The starting design was an antibody Fv modelled against threonine–tRNA ligase from Bacteroidota, possibly just one domain of that enzyme. Its two chains straddled a stretch of strand and loop, each also reaching a helix. All structures and outcomes here were predicted by computer, and none has been tested in the lab.

Target sequence: MLEHYAGKFPLWISPLQVKILPISDKFMDYCKEILTQLNSKGIRAEIDDRSEKIGRKIRDTELAHIPYMFVVGEKEMNEKAVSLRIQGKGDQGSIPVSEIIADMKKSILERI

Starting design: VH: EVQLVESGGGLVQPGGSLRLSCAASGFTFDDYDMSWVRQAPGKGLEWVSVILISGGTYYADSVKGRFTISRHNSKNTLYLQMNSLRAEDTAVYYCARVYNGFDVWGQGTTVTVSS VL: DIVMTQSPSFLSASVGDRVTITCRASQGGPLMLVAWYQQKPGKAPKLLIYANRYLGSGVPSRFSGSGSGTEFTLTISSLQPEDFATYYCQQSGVSSPWTFGQGTKLEIK

This is the structural model for those sequences.
Amino acid sequence: MLEHYAGKFPLWISPLQVKILPISDKFMDYCKEILTQLNSKGIRAEIDDRSEKIGRKIRDTELAHIPYMFVVGEKEMNEKAVSLRIQGKGDQGSIPVSEIIADMKKSILERI
Amino acid sequence: EVQLVESGGGLVQPGGSLRLSCAASGFTFDDYDMSWVRQAPGKGLEWVSVILISGGTYYADSVKGRFTISRHNSKNTLYLQMNSLRAEDTAVYYCARVYNGFDVWGQGTTVTVSS
Amino acid sequence: DIVMTQSPSFLSASVGDRVTITCRASQGGPLMLVAWYQQKPGKAPKLLIYANRYLGSGVPSRFSGSGSGTEFTLTISSLQPEDFATYYCQQSGVSSPWTFGQGTKLEIK
Repeated sequence: MLEHYAGKFPLWISPLQVKILPISDKFMDYCKEILTQLNSKGIRAEIDDRSEKIGRKIRDTELAHIPYMFVVGEKEMNEKAVSLRIQGKGDQGSIPVSEIIADMKKSILERI
Repeated sequence: EVQLVESGGGLVQPGGSLRLSCAASGFTFDDYDMSWVRQAPGKGLEWVSVILISGGTYYADSVKGRFTISRHNSKNTLYLQMNSLRAEDTAVYYCARVYNGFDVWGQGTTVTVSS
Repeated sequence: DIVMTQSPSFLSASVGDRVTITCRASQGGPLMLVAWYQQKPGKAPKLLIYANRYLGSGVPSRFSGSGSGTEFTLTISSLQPEDFATYYCQQSGVSSPWTFGQGTKLEIK
């Protein structure tokens, strides 16, 4: 299984499926709202609430092999979106949270 | 102004090697995933490789094992080392920044693999 | 691998026309995301649409994208002289490899 993904963890097996990365603590309330939505759908997630630069948060999360990263700034908060990064693919763009959650649930149920 | 400029293309025999470079300017190079995309004469676009902010690298099956993507962040430069070149590798090679799609492209550098 | 098939491969249209180009993925997957690019002869491609429907920077609002699952469209609402080009779709939301469609050449009628 783990060898199957060349060191990447598939979504359904990962102990932590999403890391939420606020660009600053200004976005923390929105990140907690996202966390609540994810937890309510059975998606395992955490917020990186460290006072670190976003580049460091991204690098640390990638090296921990977490399948999905949600980067959150002003644009994302205002649009009810996240800037999505996927393990092995990198940046996917700013996408509404509801669309990502729907797709992740399908992926977990189908074990892909 | 955000710019990407490729170099290092040329004529090479099958089985040979070539190293492409892409000089980046006008943005914080370290903060972006970077990619190579190629286009054979008269053909469509083909993704070749990506290197992530973390340093992770990924390749199309057609080049895996022969090509190596790398970056030198302090020099704002992306590289593609191409080994064991084949006629089907003949193409214009583009360097691209990845940010909400492939949002910035260089002008390309031409690689011709011919006896 | 996921094959992206564009339809039509060639299109002839007049200035002012509404144009629709379709891209079909050979299979669906988790979070299927498609980008669209415009390429003029001798030039590098230019990003038009990312993540199915969001405009790239500086792209005119006459361009729009839609679609989900396995079928995606690019629409030009009122064709302009500068829009005659080749258009490519690209899937980016599933695991490797990333793939482009074969292209659609849009010519003046």

Numbering runs sequentially along each chain, not by an antibody scheme. The heavy chain met the target around R85, G88 and D91, while the light chain covered K89, I95, P96 and the helix bearing E99 and D103.

The first round combined heavy-chain Y58R and N100F with light-chain Y50K. Y58 had rested on target G88, N100 and Y50 both lay against target G93, and N100 made a backbone hydrogen bond to target D91. The predicted verdict for binding was severe impairment. No reliable pose emerged, perhaps because these close fits against glycines tolerated little change in shape or charge.

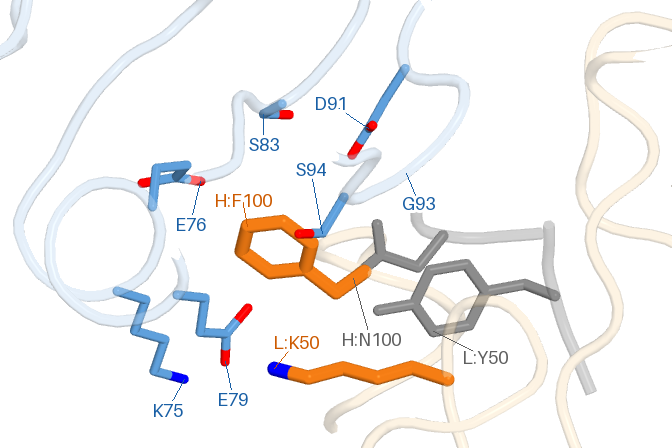
Heavy-chain N100F and light-chain Y50K near target D91, G93 and S94, with old side chains gray, new ones orange and target residues blue. Dashes in these pictures mark polar contacts in a single prediction; some don't hold up in repeat predictions, and the text doesn't count them.

Round two paired heavy-chain D33N with light-chain G29Y. D33, in CDR-H1, had formed a salt bridge with target R85 and a hydrogen bond to the target's D91 backbone; G29 had no lasting contact. Predicted binding came out far weaker than for the running best, still the starting design. The model found no convincing pose. Neutral asparagine cannot form a salt bridge, a plausible cause, though the added tyrosine may also have mattered.

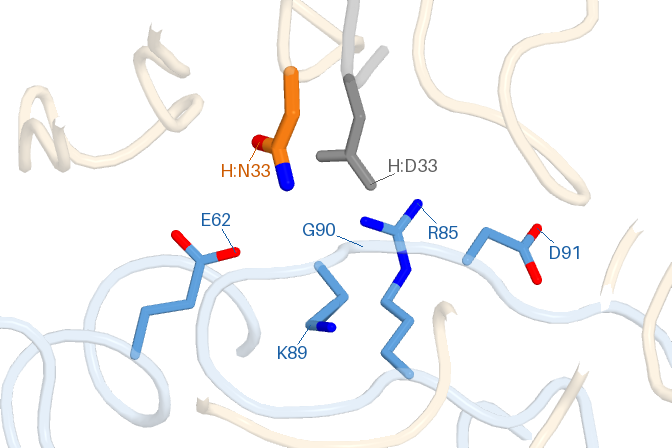
Heavy-chain D33N beside target R85, G90 and D91.

Round three tried light-chain L33A, Q91N and S92Y. L33 had nestled against target Q92 and I95, Q91 grazed target K89, and S92 made a backbone hydrogen bond to that lysine. The computed result was a large loss relative to the running best. The pose was uncertain. Alanine probably gave up hydrophobic contact, and tyrosine may have crowded the serine's site.

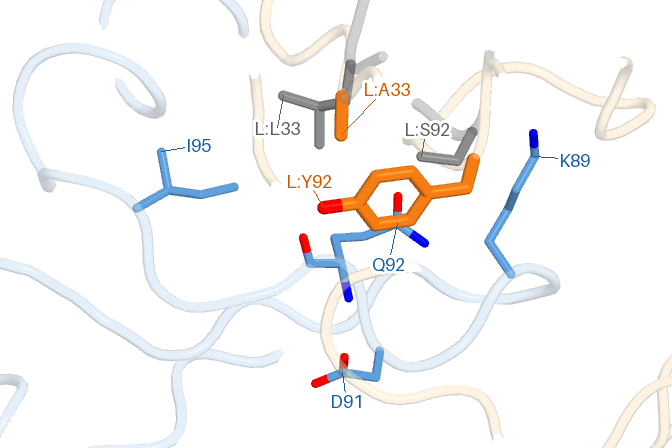
Light-chain S92Y and L33A, laid onto the earlier pose, near target K89, Q92 and I95.

Next came light-chain S92E and S95T in CDR-L3, where S92 had its backbone bond to target K89 and S95 only brushed it. The modelled verdict was a major impairment of binding. E92 lost the bond and merely grazed target Q92, while T95 stayed marginal. Position 92 may suit a compact residue better than a long, charged one.

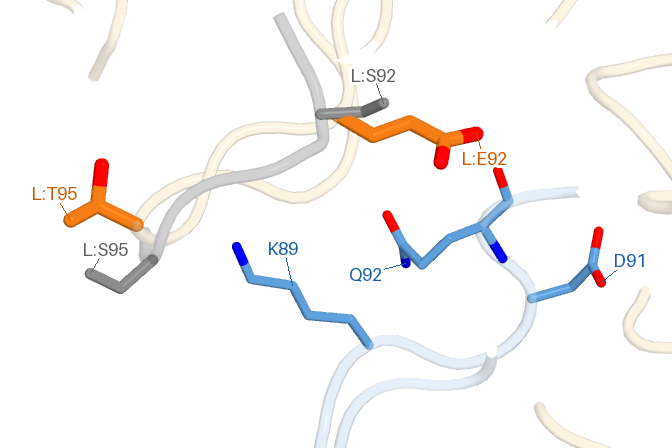
Light-chain S92E and S95T near target K89, D91 and Q92.

Round five introduced light-chain R53S and Y54N in CDR-L2. R53 had paired with target E99 in a salt bridge, and Y54 lay on target P96. Binding was predicted to be weaker than for the running best. Neither replacement held a contact, and light-chain Y50 and A51 lost theirs with target G93 and I95. The shorter side chains apparently let this whole edge loosen.

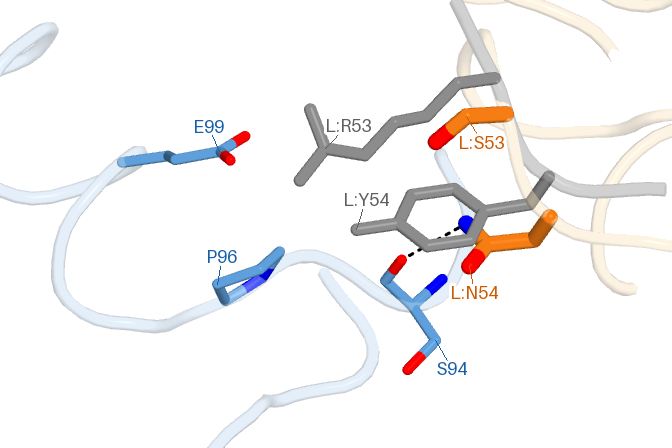
Light-chain Y54N and R53S near target S94, P96 and E99.

In round six, heavy-chain D33N returned alongside light-chain V94K. D33 had its salt bridge to target R85, while V94 only skimmed target K89. The prediction was a steep loss against the running best. There was no dependable pose. This second failure with D33N cast suspicion on the missing charge, although a lysine beside target K89 could also have been repelled.

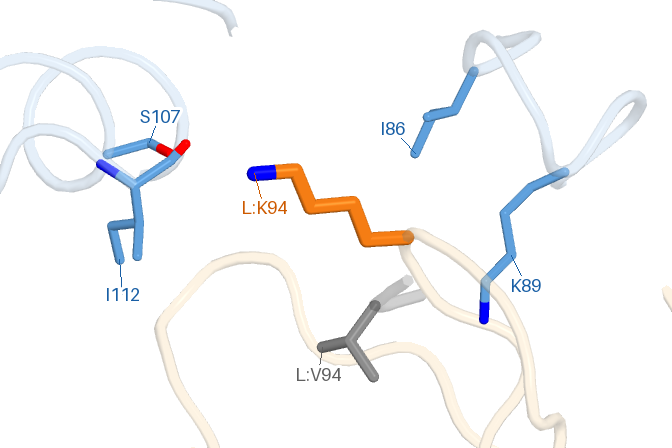
Light-chain V94K, laid onto the earlier pose, near target I86, K89 and S107.

Round seven brought light-chain L33Y and W98F. L33, in CDR-L1, had touched target Q92 and I95, and W98 leaned on target K89. The predicted verdict was a large improvement, making this the running best. Y33 kept the leucine's contacts, reached target L84 and hydrogen-bonded to target D103, while F98 only grazed K89. Light-chain P30 also gained contact with target D103 and K106. Tyrosine seemed the likelier contributor, offering a ring for the hydrophobic patch and a hydroxyl for its polar rim. Both substitutions were carried forward.

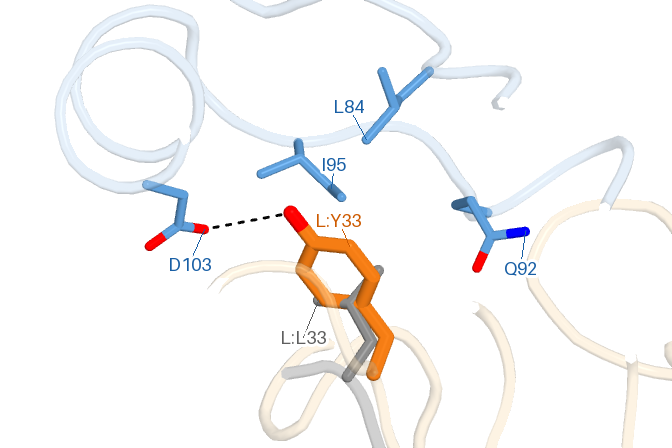
Light-chain L33Y among target L84, Q92, I95 and D103.

Round eight combined heavy-chain G55Q with light-chain Y50F and R53N. G55 had no regular partner, framework residue Y50 lay on target G93, and R53 now only brushed target E99. Modelled binding came out much weaker than for the running best. No pose was trustworthy, and the old contacts did little to explain so large a drop.

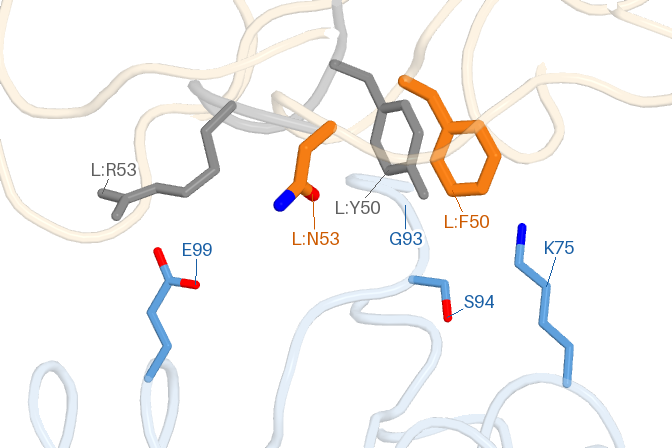
Light-chain Y50F and R53N near target G93, S94 and E99.

Round nine paired heavy-chain Y58T, at the contact with target G88, with light-chain V94D, where valine now made a backbone hydrogen bond to target K89. The computed result was rough parity with the running best, which stayed in place. D94 kept that bond and added a salt bridge to target R111, a hydrogen bond to target Y68 and contact with target I86. T58 scarcely reached G88, so gains and losses may have cancelled.

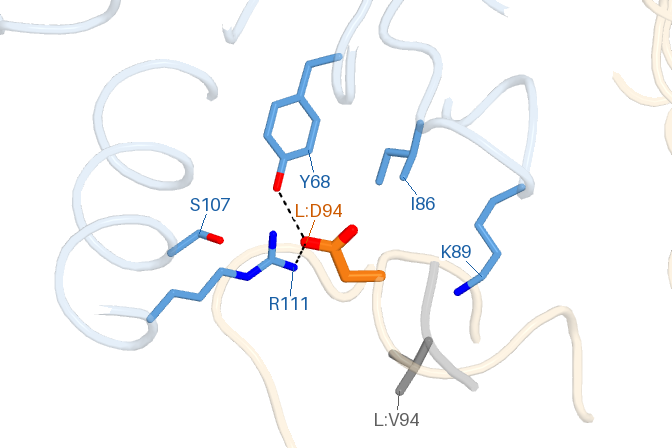
Light-chain V94D among target Y68, I86, K89 and R111.

Round ten tried heavy-chain G101K with light-chain P30N and L31K. G101 had grazed target D91, P30 sat against target D103, K106 and S107, and L31 against target Y68 and D103. The verdict for predicted binding was heavy impairment. K31 formed salt bridges with target E99 and D103 but left Y68, N30 only skimmed S107, and K101 made just glancing contacts. Hydrogen bonds elsewhere disappeared too. New charge pairs seemed a poor trade for snug nonpolar packing.

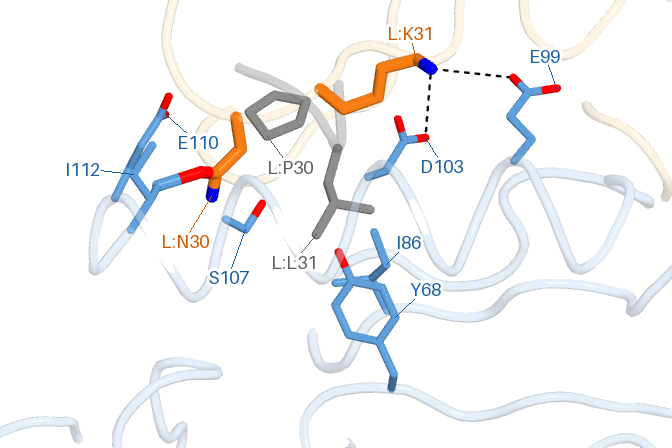
Light-chain L31K and P30N near target Y68, E99, D103 and S107.

Round eleven joined heavy-chain V98D to light-chain Y33L and Y54F. V98 had brushed target D91. Y33 covered target L84, Q92 and I95 and bonded to D103, while Y54 lay on target P96 and hydrogen-bonded to E99. Binding was computed to be far weaker than for the running best. The pose shifted: L33 held only Q92, and F54 touched I95 and P96 without the hydrogen bond. Losing both hydroxyls probably hurt, as might placing acidic D98 near target D91.

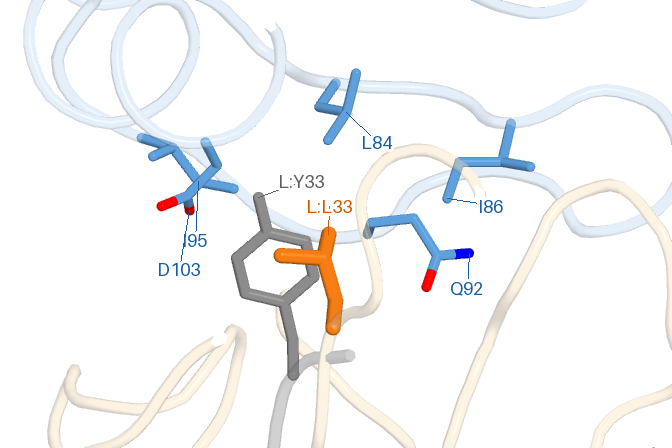
Light-chain Y33L near target L84, Q92, I95 and D103.

In round twelve, heavy-chain S54T accompanied light-chain S96R and P97R. S54, in CDR-H2, had hydrogen-bonded to target E62, while S96 and P97 lay at the fringe of target K89. The model predicted a large loss relative to the running best and offered no firm pose. Bulky, positive arginines beside that lysine were a plausible cause, though threonine could not be cleared.

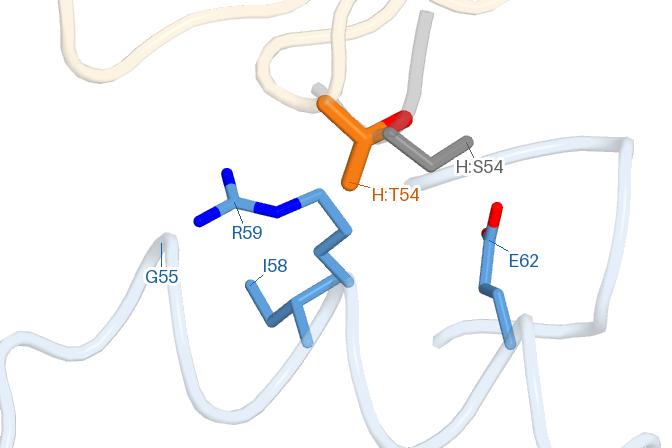
Heavy-chain S54T near target I58, R59 and E62.

Round thirteen tested heavy-chain N100H and light-chain Y54I. N100, in CDR-H3, had hydrogen bonds to target D91 and the S94 backbone, and Y54 engaged target P96 and E99. The predicted verdict was again severe impairment. H100 still bonded to D91 and packed against G93 and S94, though without the S94 bond. I54 lost both partners and only grazed S94, suggesting that the missing tyrosine was much of the trouble.

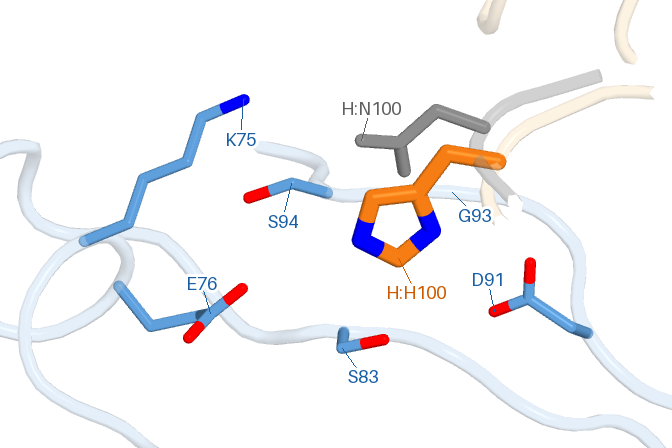
Heavy-chain N100H near target D91, G93 and S94.

Round fourteen combined heavy-chain D31R with light-chain L31W and Y50Q. D31 had skimmed target I54 and G55, L31 fitted against target Y68 and D103, and Y50 covered target G93. Predicted binding fell far below that of the running best. No credible pose was found. Tryptophan may have been too large for the leucine's niche, and glutamine lacked the tyrosine's flat face.

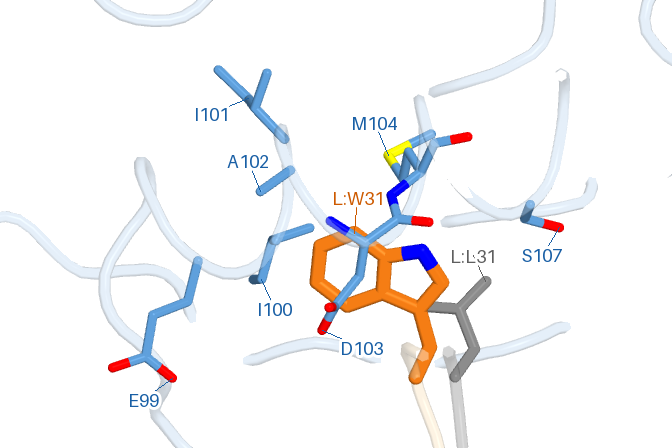
Light-chain L31W, laid onto the earlier pose, near target I100, D103, M104 and S107.

Round fifteen introduced heavy-chain Y99K with light-chain S92P and G93A. Y99 had brushed target D91, S92 now hydrogen-bonded to target Q92, and G93 grazed target K89 and Q92. The computed result was a gain over the running best, and all three were kept. In a shifted pose, P92 packed against target I86 and Q92, A93 made a backbone hydrogen bond to K89, and K99 remained peripheral. Heavy-chain Y58 gained a hydrogen bond to target Q87, while heavy-chain N100 lost its S94 bond and met D91 backbone to backbone. Proline and alanine may have stiffened CDR-L3 in a useful shape, but no substitution was tested alone.

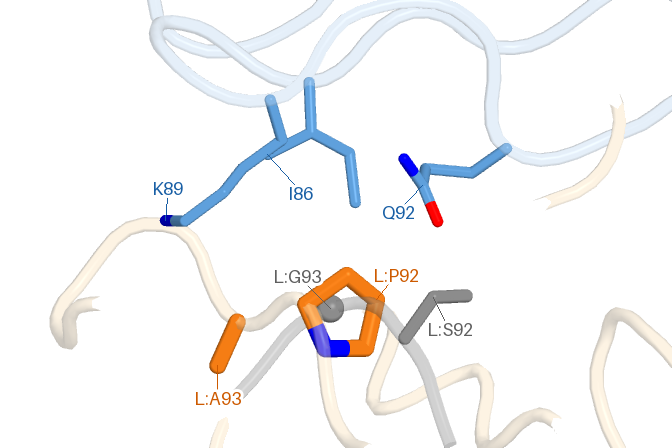
Light-chain S92P and G93A near target I86, K89 and Q92.

That variant was the overall best, carrying heavy-chain Y99K and light-chain L33Y, S92P, G93A and W98F. It had a confidently modelled interface and was predicted to bind far better than the start.

Final design: VH: EVQLVESGGGLVQPGGSLRLSCAASGFTFDDYDMSWVRQAPGKGLEWVSVILISGGTYYADSVKGRFTISRHNSKNTLYLQMNSLRAEDTAVYYCARVKNGFDVWGQGTTVTVSS VL: DIVMTQSPSFLSASVGDRVTITCRASQGGPLMYVAWYQQKPGKAPKLLIYANRYLGSGVPSRFSGSGSGTEFTLTISSLQPEDFATYYCQQPAVSSPFTFGQGTKLEIK

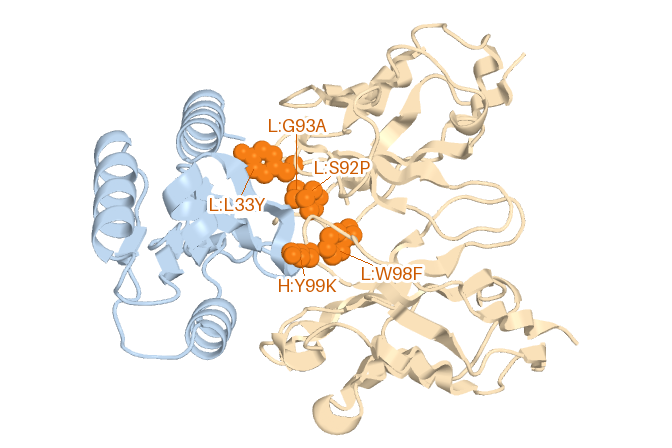
The final complex, with the target pale blue, the binder pale orange and side chains changed from the start as orange spheres.

For this target, the predictions favor nonpolar cover of the patch around Y68, L84, I95 and I100, supplied by leucine at light-chain 31 and tyrosine at 33, with proline at 30 alongside. The tyrosine's bond to target D103 was absent from the final pose, so its packing may matter more. They also favor compact residues at light-chain 92 and 93, with backbone hydrogen bonds from that loop to target K89.

Around this core, the preferred designs kept an acid at heavy-chain 33 for target R85, asparagine at heavy-chain 100 by target D91, tyrosines at light-chain 50 and 54 over target G93 and P96, and arginine at light-chain 53 for target E99. Since substitutions always came in groups, these preferences are inferences. The changes to avoid appear to be neutralizing that acid, removing those tyrosines, putting charge or extra bulk at light-chain 31, and crowding target K89 with positive side chains.